# A minibinder against a Halosimplex CARDB domain-containing protein

A tryptophan on a short helix marks this site on the CARDB domain-containing protein from Halosimplex carlsbadense. Methionine and alanine lie beside it, with acidic loops nearby. The starting binder was an 80-residue miniprotein built from strands and loops.

Target sequence: MNLTGVSASSREVRSREDARGRDQYEPTFTATLDNVTDGANTEMVAFYVGDYLVGERSRSVPQNETATVSVRASWETLMAAVGTGEQTLRAELRGSSMVARQTIRVHSLRTDEGDDQGDDSAGFPTLPAVGGLTRKQTTGAAALVAAVLMAVVL

Starting binder: GRSVSRLIRLSKNTFMEVRLRISPDGKTLEVKFSIYRLRQKAPNTHQLERDITVLIIDLETGRILKKKPRTEYRDANPNQ

Computed backbone of the complex, before any changes:
Amino acid sequence: MNLTGVSASSREVRSREDARGRDQYEPTFTATLDNVTDGANTEMVAFYVGDYLVGERSRSVPQNETATVSVRASWETLMAAVGTGEQTLRAELRGSSMVARQTIRVHSLRTDEGDDQGDDSAGFPTLPAVGGLTRKQTTGAAALVAAVLMAVVL
Amino acid sequence: GRSVSRLIRLSKNTFMEVRLRISPDGKTLEVKFSIYRLRQKAPNTHQLERDITVLIIDLETGRILKKKPRTEYRDANPNQ
Repeated sequence: MNLTGVSASSREVRSREDARGRDQYEPTFTATLDNVTDGANTEMVAFYVGDYLVGERSRSVPQNETATVSVRASWETLMAAVGTGEQTLRAELRGSSMVARQTIRVHSLRTDEGDDQGDDSAGFPTLPAVGGLTRKQTTGAAALVAAVLMAVVL
Repeated sequence: GRSVSRLIRLSKNTFMEVRLRISPDGKTLEVKFSIYRLRQKAPNTHQLERDITVLIIDLETGRILKKKPRTEYRDANPNQ
């Protein structure tokens, strides 16, 4: 049995609000098995993103056939498990040393993609500017929200 | 009204989303906090927990008019 590759229906993973279609929000990861042996075999494929086990799939593959197995993960799950940035999607064929890899990217929220968040003087998150507010209303609302965020975290 | 959002990673397996929205009349601010936690239920099974808090704030006074907490759950590994 050969594990010939792993793919994602989208290699860009985005929040539900930012995604252009379902595949960017909840991509399907697919591994391809090619049975070059003289008999049918049942195989198990494990899918990982970084160190997070997305899932395992079992499939019987007939002699001389190619088959696929798939799992799906949402942006929220991947964000929680591995965070933003480039991540390694990995399929492992259990009972062997065969591994297939693909790079995917887990995106932050569109308003956060600039990565300019480190200028906060108080050591806690700064609210983004909210359109339609006066400068006074924005400052007061931001301070209140920051205080609530600190209370929730602590 | 327009919305603005921010994402904050709190720890391994946990992040927070904050969403701000101004009411159409411009008098109130809705603040929605969502804390997402990825929890292991079994060796190969995870659940995504979302703790949601919604605040409605009077923009003139800065007072909290309303606070609505709730929790939602979803399977992170739906292919059992």

All structures were computed, and each mutation's effect was inferred from those predictions, with nothing measured. Every variant was made from the current lead, the best design up to that point, and compared with it. Mutations always refer to the binder.

## The helical patch and its surroundings

The likely effect of p.Glu17Asp was that binding became neither stronger nor weaker. On the second strand, binder Glu17 lay near the target's own Glu17, also negatively charged. The shorter aspartate avoided that encounter and still leaned on target Leu109, suggesting that the repulsion had cost little.

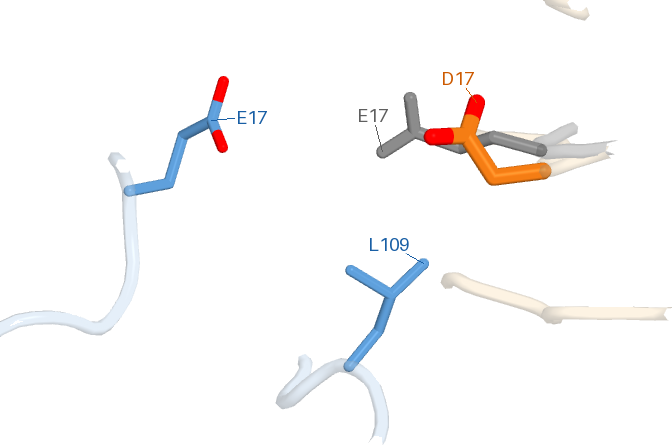
The p.Glu17Asp mutation beside target Glu17 and Leu109, with the old side chain gray, the new one orange and target residues blue. Each close-up shows one of several predicted models, with close polar atoms joined by dashes; the text counts only contacts that most of the models share.

The predicted grip of the p.Ala76Ser variant neither tightened nor loosened. Both small side chains at this loop position rested against target Thr77, and the added hydroxyl found no steady hydrogen bond.

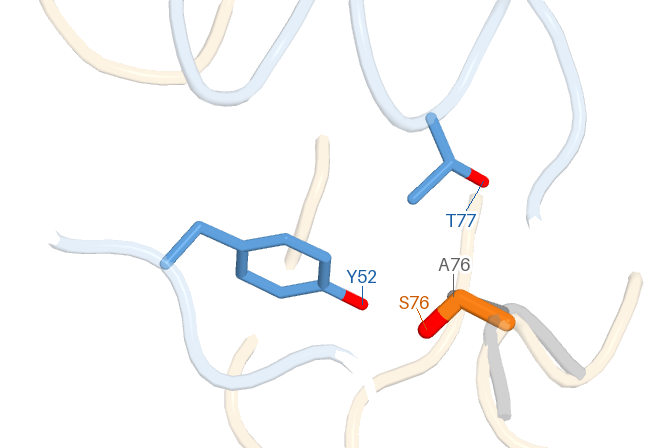
The p.Ala76Ser mutation with target Tyr52 and Thr77.

After p.Phe15Leu + p.Ile57Phe, the binder was expected to hold on far more loosely than the current lead. Phe15, on the second strand, had spread across the target helix at Trp75, Glu76, Met79 and Ala80. Leucine reached only Met79 and Ala80, while position 57 kept its contact with target Leu144. Losing the broad aromatic face was a plausible cause, although the paired mutations could not be separated.

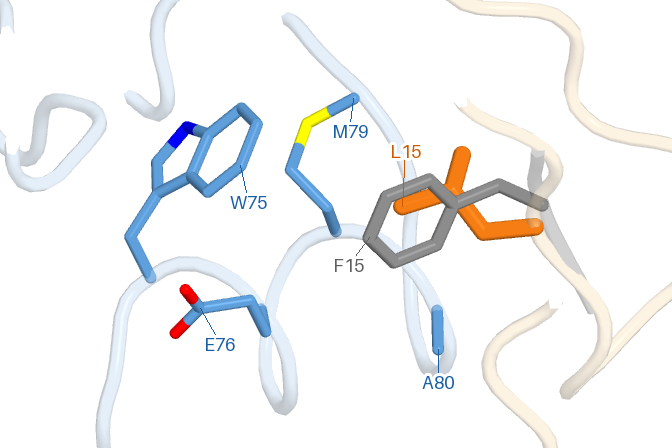
The p.Phe15Leu mutation against target Trp75, Glu76, Met79 and Ala80.

With p.Leu59Gln, the binder likely ranked alongside the current lead. This loop leucine had touched target Leu133 and Gln137, and the polar glutamine kept only Gln137. The hydrophobic contact appeared dispensable.

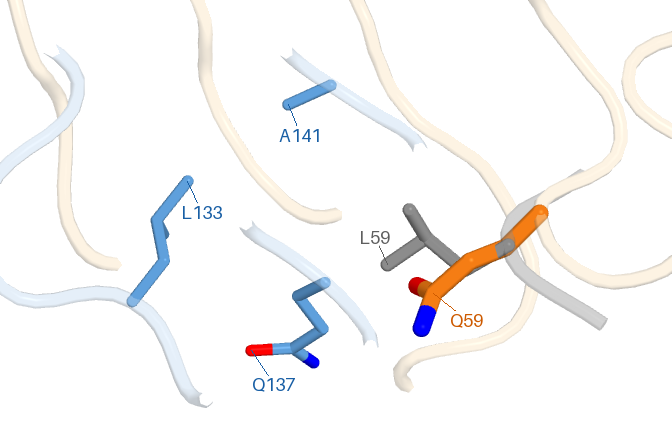
The p.Leu59Gln mutation near target Leu133, Gln137 and Ala141.

The likely effect of p.Ile8Thr + p.Leu10Phe was no real change in binding. On the first strand, threonine only grazed target Pro125, where isoleucine had packed, while the larger phenylalanine settled against target Val153. Either the loss and gain offset each other, or neither mattered much.

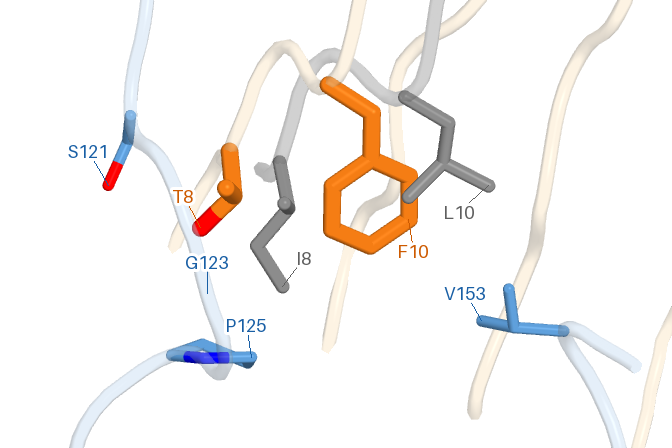
The p.Ile8Thr + p.Leu10Phe mutations with target Ser121, Gly123, Pro125 and Val153.

The modelled grip of the p.Ile8Phe + p.Phe15Tyr variant loosened. Position 8 still lay against target Pro125, but Tyr15 lost target Trp75 and Glu76, just as leucine had. A ring alone therefore seemed insufficient, perhaps because the hydroxyl fitted this patch poorly, though Phe8 may also have contributed. The starting design remained the current lead.

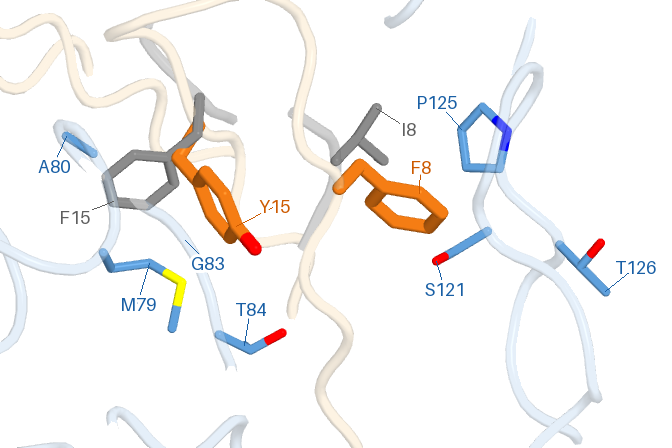
The p.Ile8Phe + p.Phe15Tyr mutations near target Met79, Ala80 and Pro125.

## The binder's later strands and loops

After p.Pro69Glu, the binder was predicted to hold on more tightly than the current lead. Neither residue at this fifth-strand position made a steady target contact. Elsewhere, binder Arg9 gained a hydrogen bond to the backbone of target Ala81 and packed against Val82, but it had done the same with p.Leu59Gln without benefit. The contacts thus left the gain unexplained. Proline lacks a backbone amide hydrogen, so replacing it may have favored the strand. This variant became the current lead.

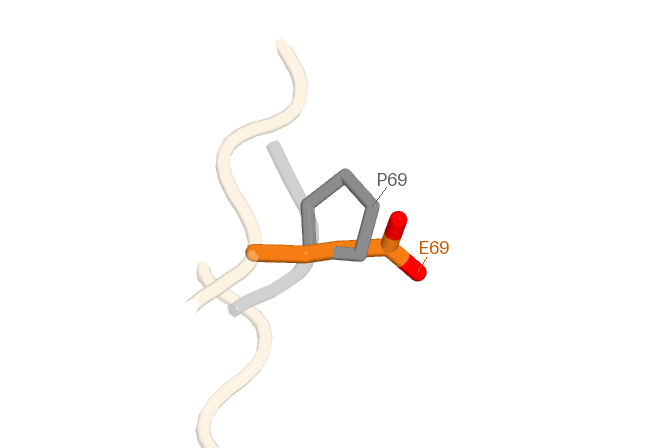
The p.Pro69Glu mutation, with no target residue close enough to draw.

With p.Asn79Ser, the binder likely bound on a par with the current lead. Near the binder's C terminus, Asn79 had hydrogen-bonded through its backbone to target Arg57, which serine merely brushed. That bond seemed to add little.

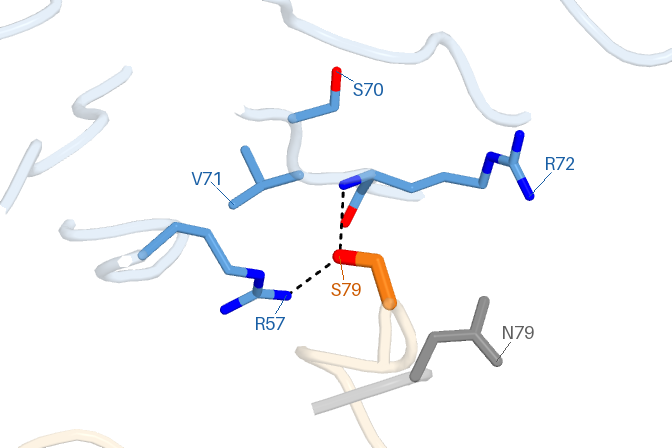
The p.Asn79Ser mutation near target Arg57 and Arg72.

The likely effect of p.Arg63Lys was that affinity stayed where it was. The swap preserved a positive charge in a loop where neither side chain steadily engaged the target.

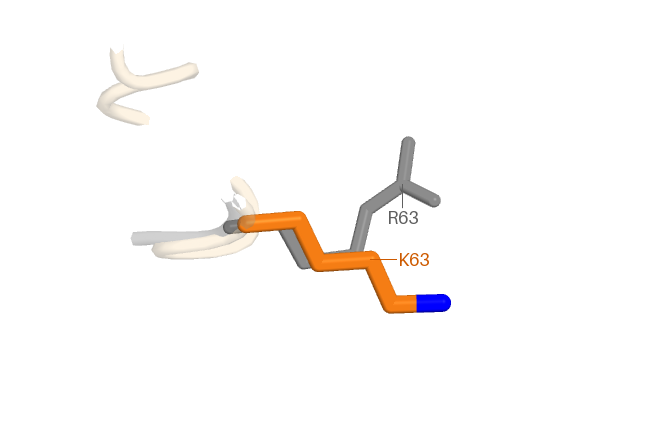
The p.Arg63Lys mutation, with the old binder laid onto the new pose and no target residue near enough to show.

The computed grip of the p.Val31Ala variant was essentially unchanged. Valine on the third strand had no steady target partner, and alanine just grazed target Val145. The pose shifted, and binder Arg9 traded backbone hydrogen bonds at target Ala81 and Val82 for one at Met79, suggesting that these arrangements were roughly interchangeable.

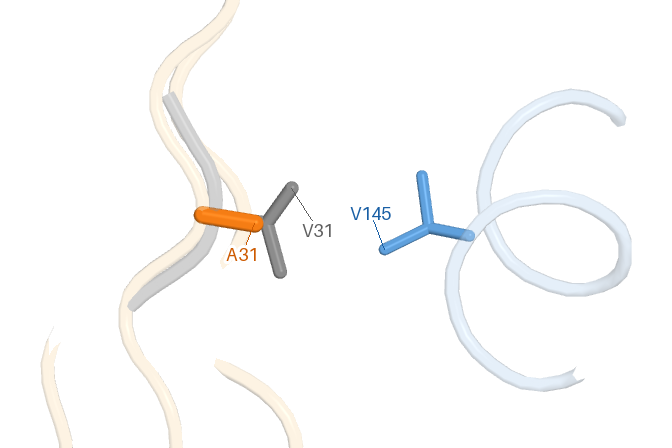
The p.Val31Ala mutation near target Val145, with the old binder laid onto the new pose.

## The first strand and outlying positions

After p.Arg6Leu, the binder was expected to hold on about as tightly as the current lead. Arg6 had hydrogen-bonded to target Gln117 and lain against it, whereas leucine packed against target Pro125. A hydrophobic contact apparently served as well as a polar one here.

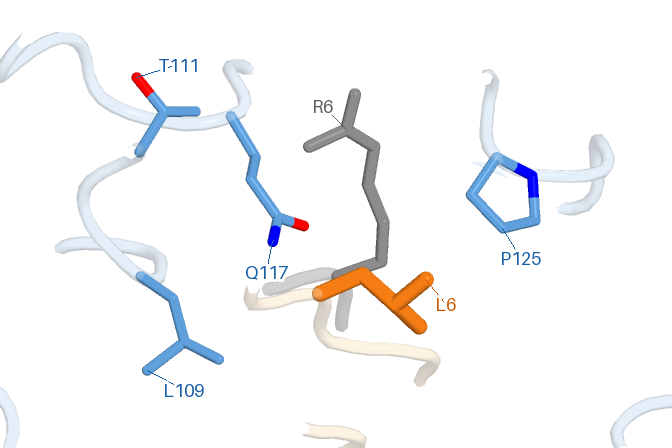
The p.Arg6Leu mutation with target Leu109, Gln117 and Pro125.

With p.Ser3Arg, the binder likely stayed level with the current lead. The pose moved, yet arginine only skimmed target Asp112, as serine had. Placing a positive charge near an acidic residue did not by itself produce a salt bridge.

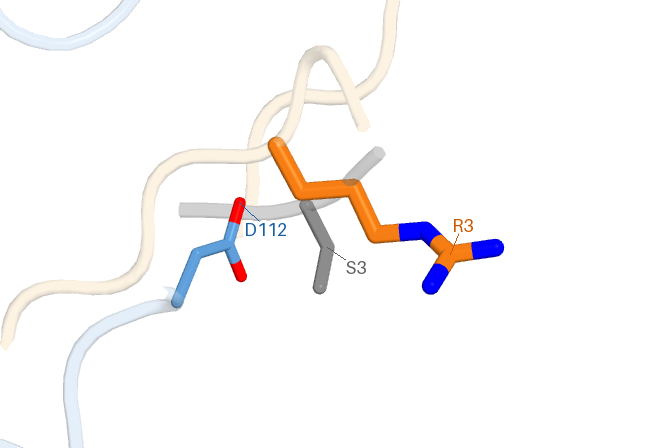
The p.Ser3Arg mutation near target Asp112.

The likely effect of p.Ile8Val on binding was negligible. In the current lead, Ile8 no longer had a steady target contact, so trimming it by a methyl group removed nothing evident from the interface.

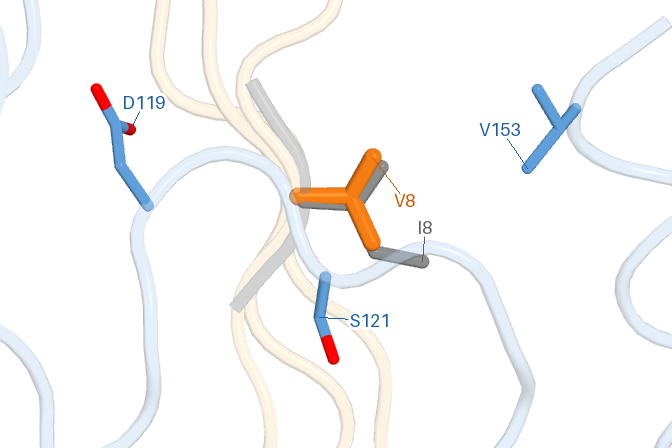
The p.Ile8Val mutation near target Asp119, Ser121 and Val153.

The predicted grip of the p.Leu7Met + p.Leu59Phe variant matched that of the current lead. Leu7 had nestled among target Trp75, Met79 and Leu109. In a shifted pose, the flexible methionine kept Met79 and Leu109 but exchanged Trp75 for Ser108. Phe59 reached target Gln137, which Leu59 no longer steadily touched. Position 7 seemed to accept another hydrophobic side chain, at least in this pairing.

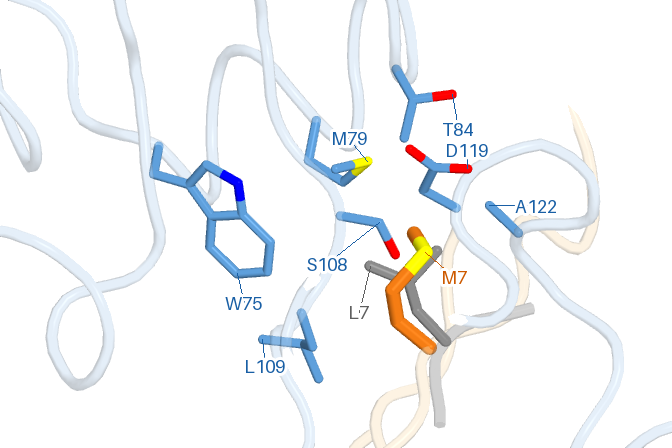
The p.Leu7Met mutation with target Trp75, Met79, Ser108 and Leu109.

After p.Ser5Val + p.His46Ile, the binder was predicted to hold on far more loosely than the current lead. Ser5 had only brushed target Leu109, while His46, on the fourth strand, had packed against target Tyr52. The variant yielded no reliable placement, so its contacts could not be read. Losing the histidine ring against tyrosine might have been responsible, but so might valine at position 5.

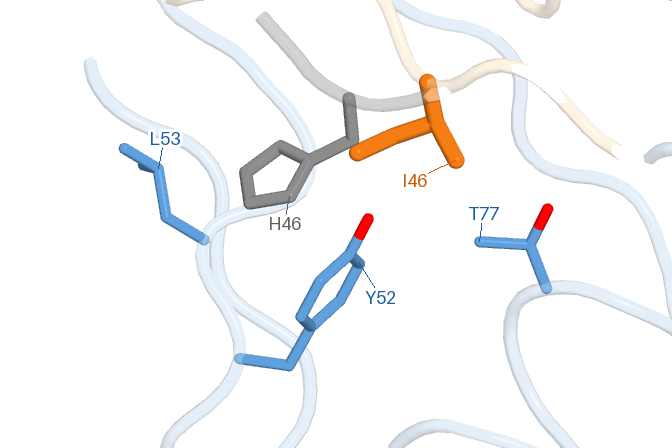
The p.His46Ile mutation with target Tyr52, Leu53 and Thr77.

With p.Leu59Tyr, the binder likely ranked beside the current lead. Neither leucine nor tyrosine held a steady target contact. Together with the glutamine and phenylalanine results, this suggested a permissive loop position.

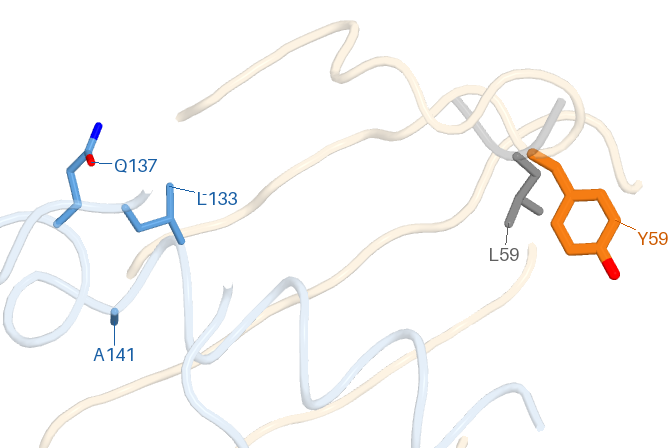
The p.Leu59Tyr mutation near target Leu133, Gln137 and Ala141.

The likely effect of p.Ser5Arg + p.Arg6Met was that binding became stronger. Where serine had hardly met the target, Arg5 formed salt bridges with target Glu17 and Asp18, packed against Leu109 and hydrogen-bonded to the backbone of Arg110. Its own backbone bonded to target Gln117. Met6 gave up that glutamine for target Leu149, and binder Arg9 gained a salt bridge with target Asp120.

Arginine's long, positively charged side chain suited this acidic loop beside a leucine. Since a hydrophobic residue at position 6 had earlier made little difference, Arg5 was the likelier contributor, though it was never tested alone. Both mutations were carried forward into the current lead.

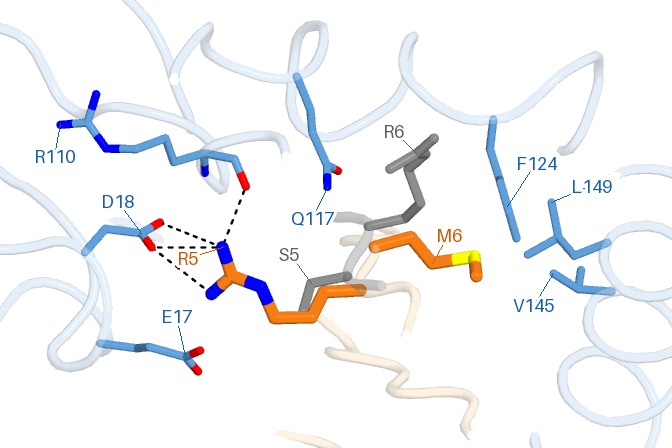
The p.Ser5Arg + p.Arg6Met mutations with target Glu17, Asp18, Arg110, Gln117 and Leu149.

## The margins of the interface

The modelled grip of the p.Val4Ala + p.Asn79Ser variant neither tightened nor loosened. Neither original residue had a steady target contact in the current lead. Ala4, on the first strand, settled against target Pro128 and Val130, and Ser79 grazed target Arg57, but these peripheral contacts brought no apparent advantage.

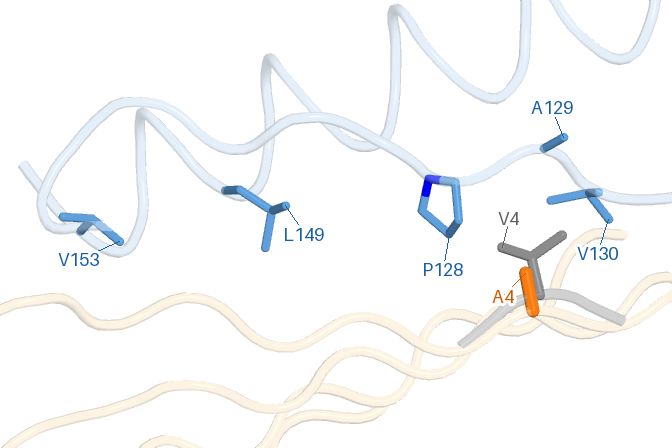
The p.Val4Ala mutation near target Pro128, Ala129 and Val130.

After p.Leu55Gln + p.Asn79Ser, the binder was expected to hold on about as firmly as the current lead. Leu55, on the fourth strand, had by then no steady target partner, and glutamine only skimmed target Ala143. Position 79 stayed disengaged. Polar residues appeared acceptable at both places.

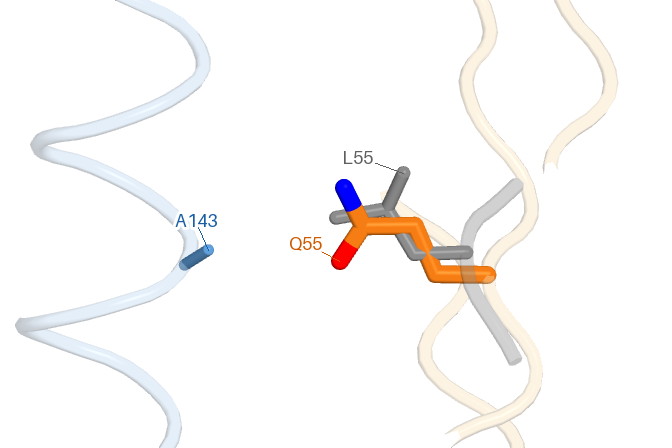
The p.Leu55Gln mutation near target Ala143.

## The interface as a whole

The best design overall carried p.Ser5Arg + p.Arg6Met + p.Pro69Glu. It was predicted to bind better than the starting design, with a confidently modelled interface.

Final binder: GRSVRMLIRLSKNTFMEVRLRISPDGKTLEVKFSIYRLRQKAPNTHQLERDITVLIIDLETGRILKKKERTEYRDANPNQ

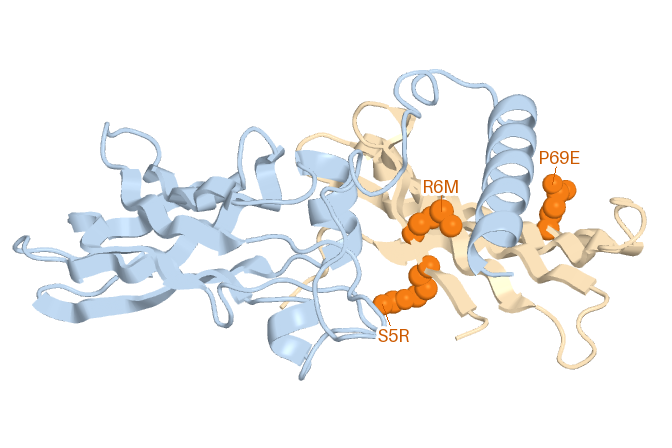
The final complex, with the target pale blue, the binder pale orange and side chains that differ from the start as orange spheres.

The predictions favored hydrophobic cover over target Trp75, Met79 and Ala80, supplied by phenylalanine at binder position 15 and leucine at position 7, where methionine was tolerated. Around that patch they favored positive charge that actually reached acidic residues. Binder Arg5 paired with target Glu17 and Asp18, Arg19 with Glu17, Arg9 with Asp120, and Arg74 with Glu76. Binder Leu38, His46 and Asn77 gathered around target Tyr52. Apart from Arg5 and His46, these surrounding residues were never mutated, so their roles rested on modelled contacts alone.

Away from the contacts, glutamate was favored over proline at binder position 69, while positions 3, 59, 63 and 79 were indifferent to the substitutions tried. The changes to avoid were leucine or tyrosine in place of Phe15, and the combination p.Ser5Val + p.His46Ile. Each warning came from paired mutations, but the predictions favored keeping both Phe15 and His46.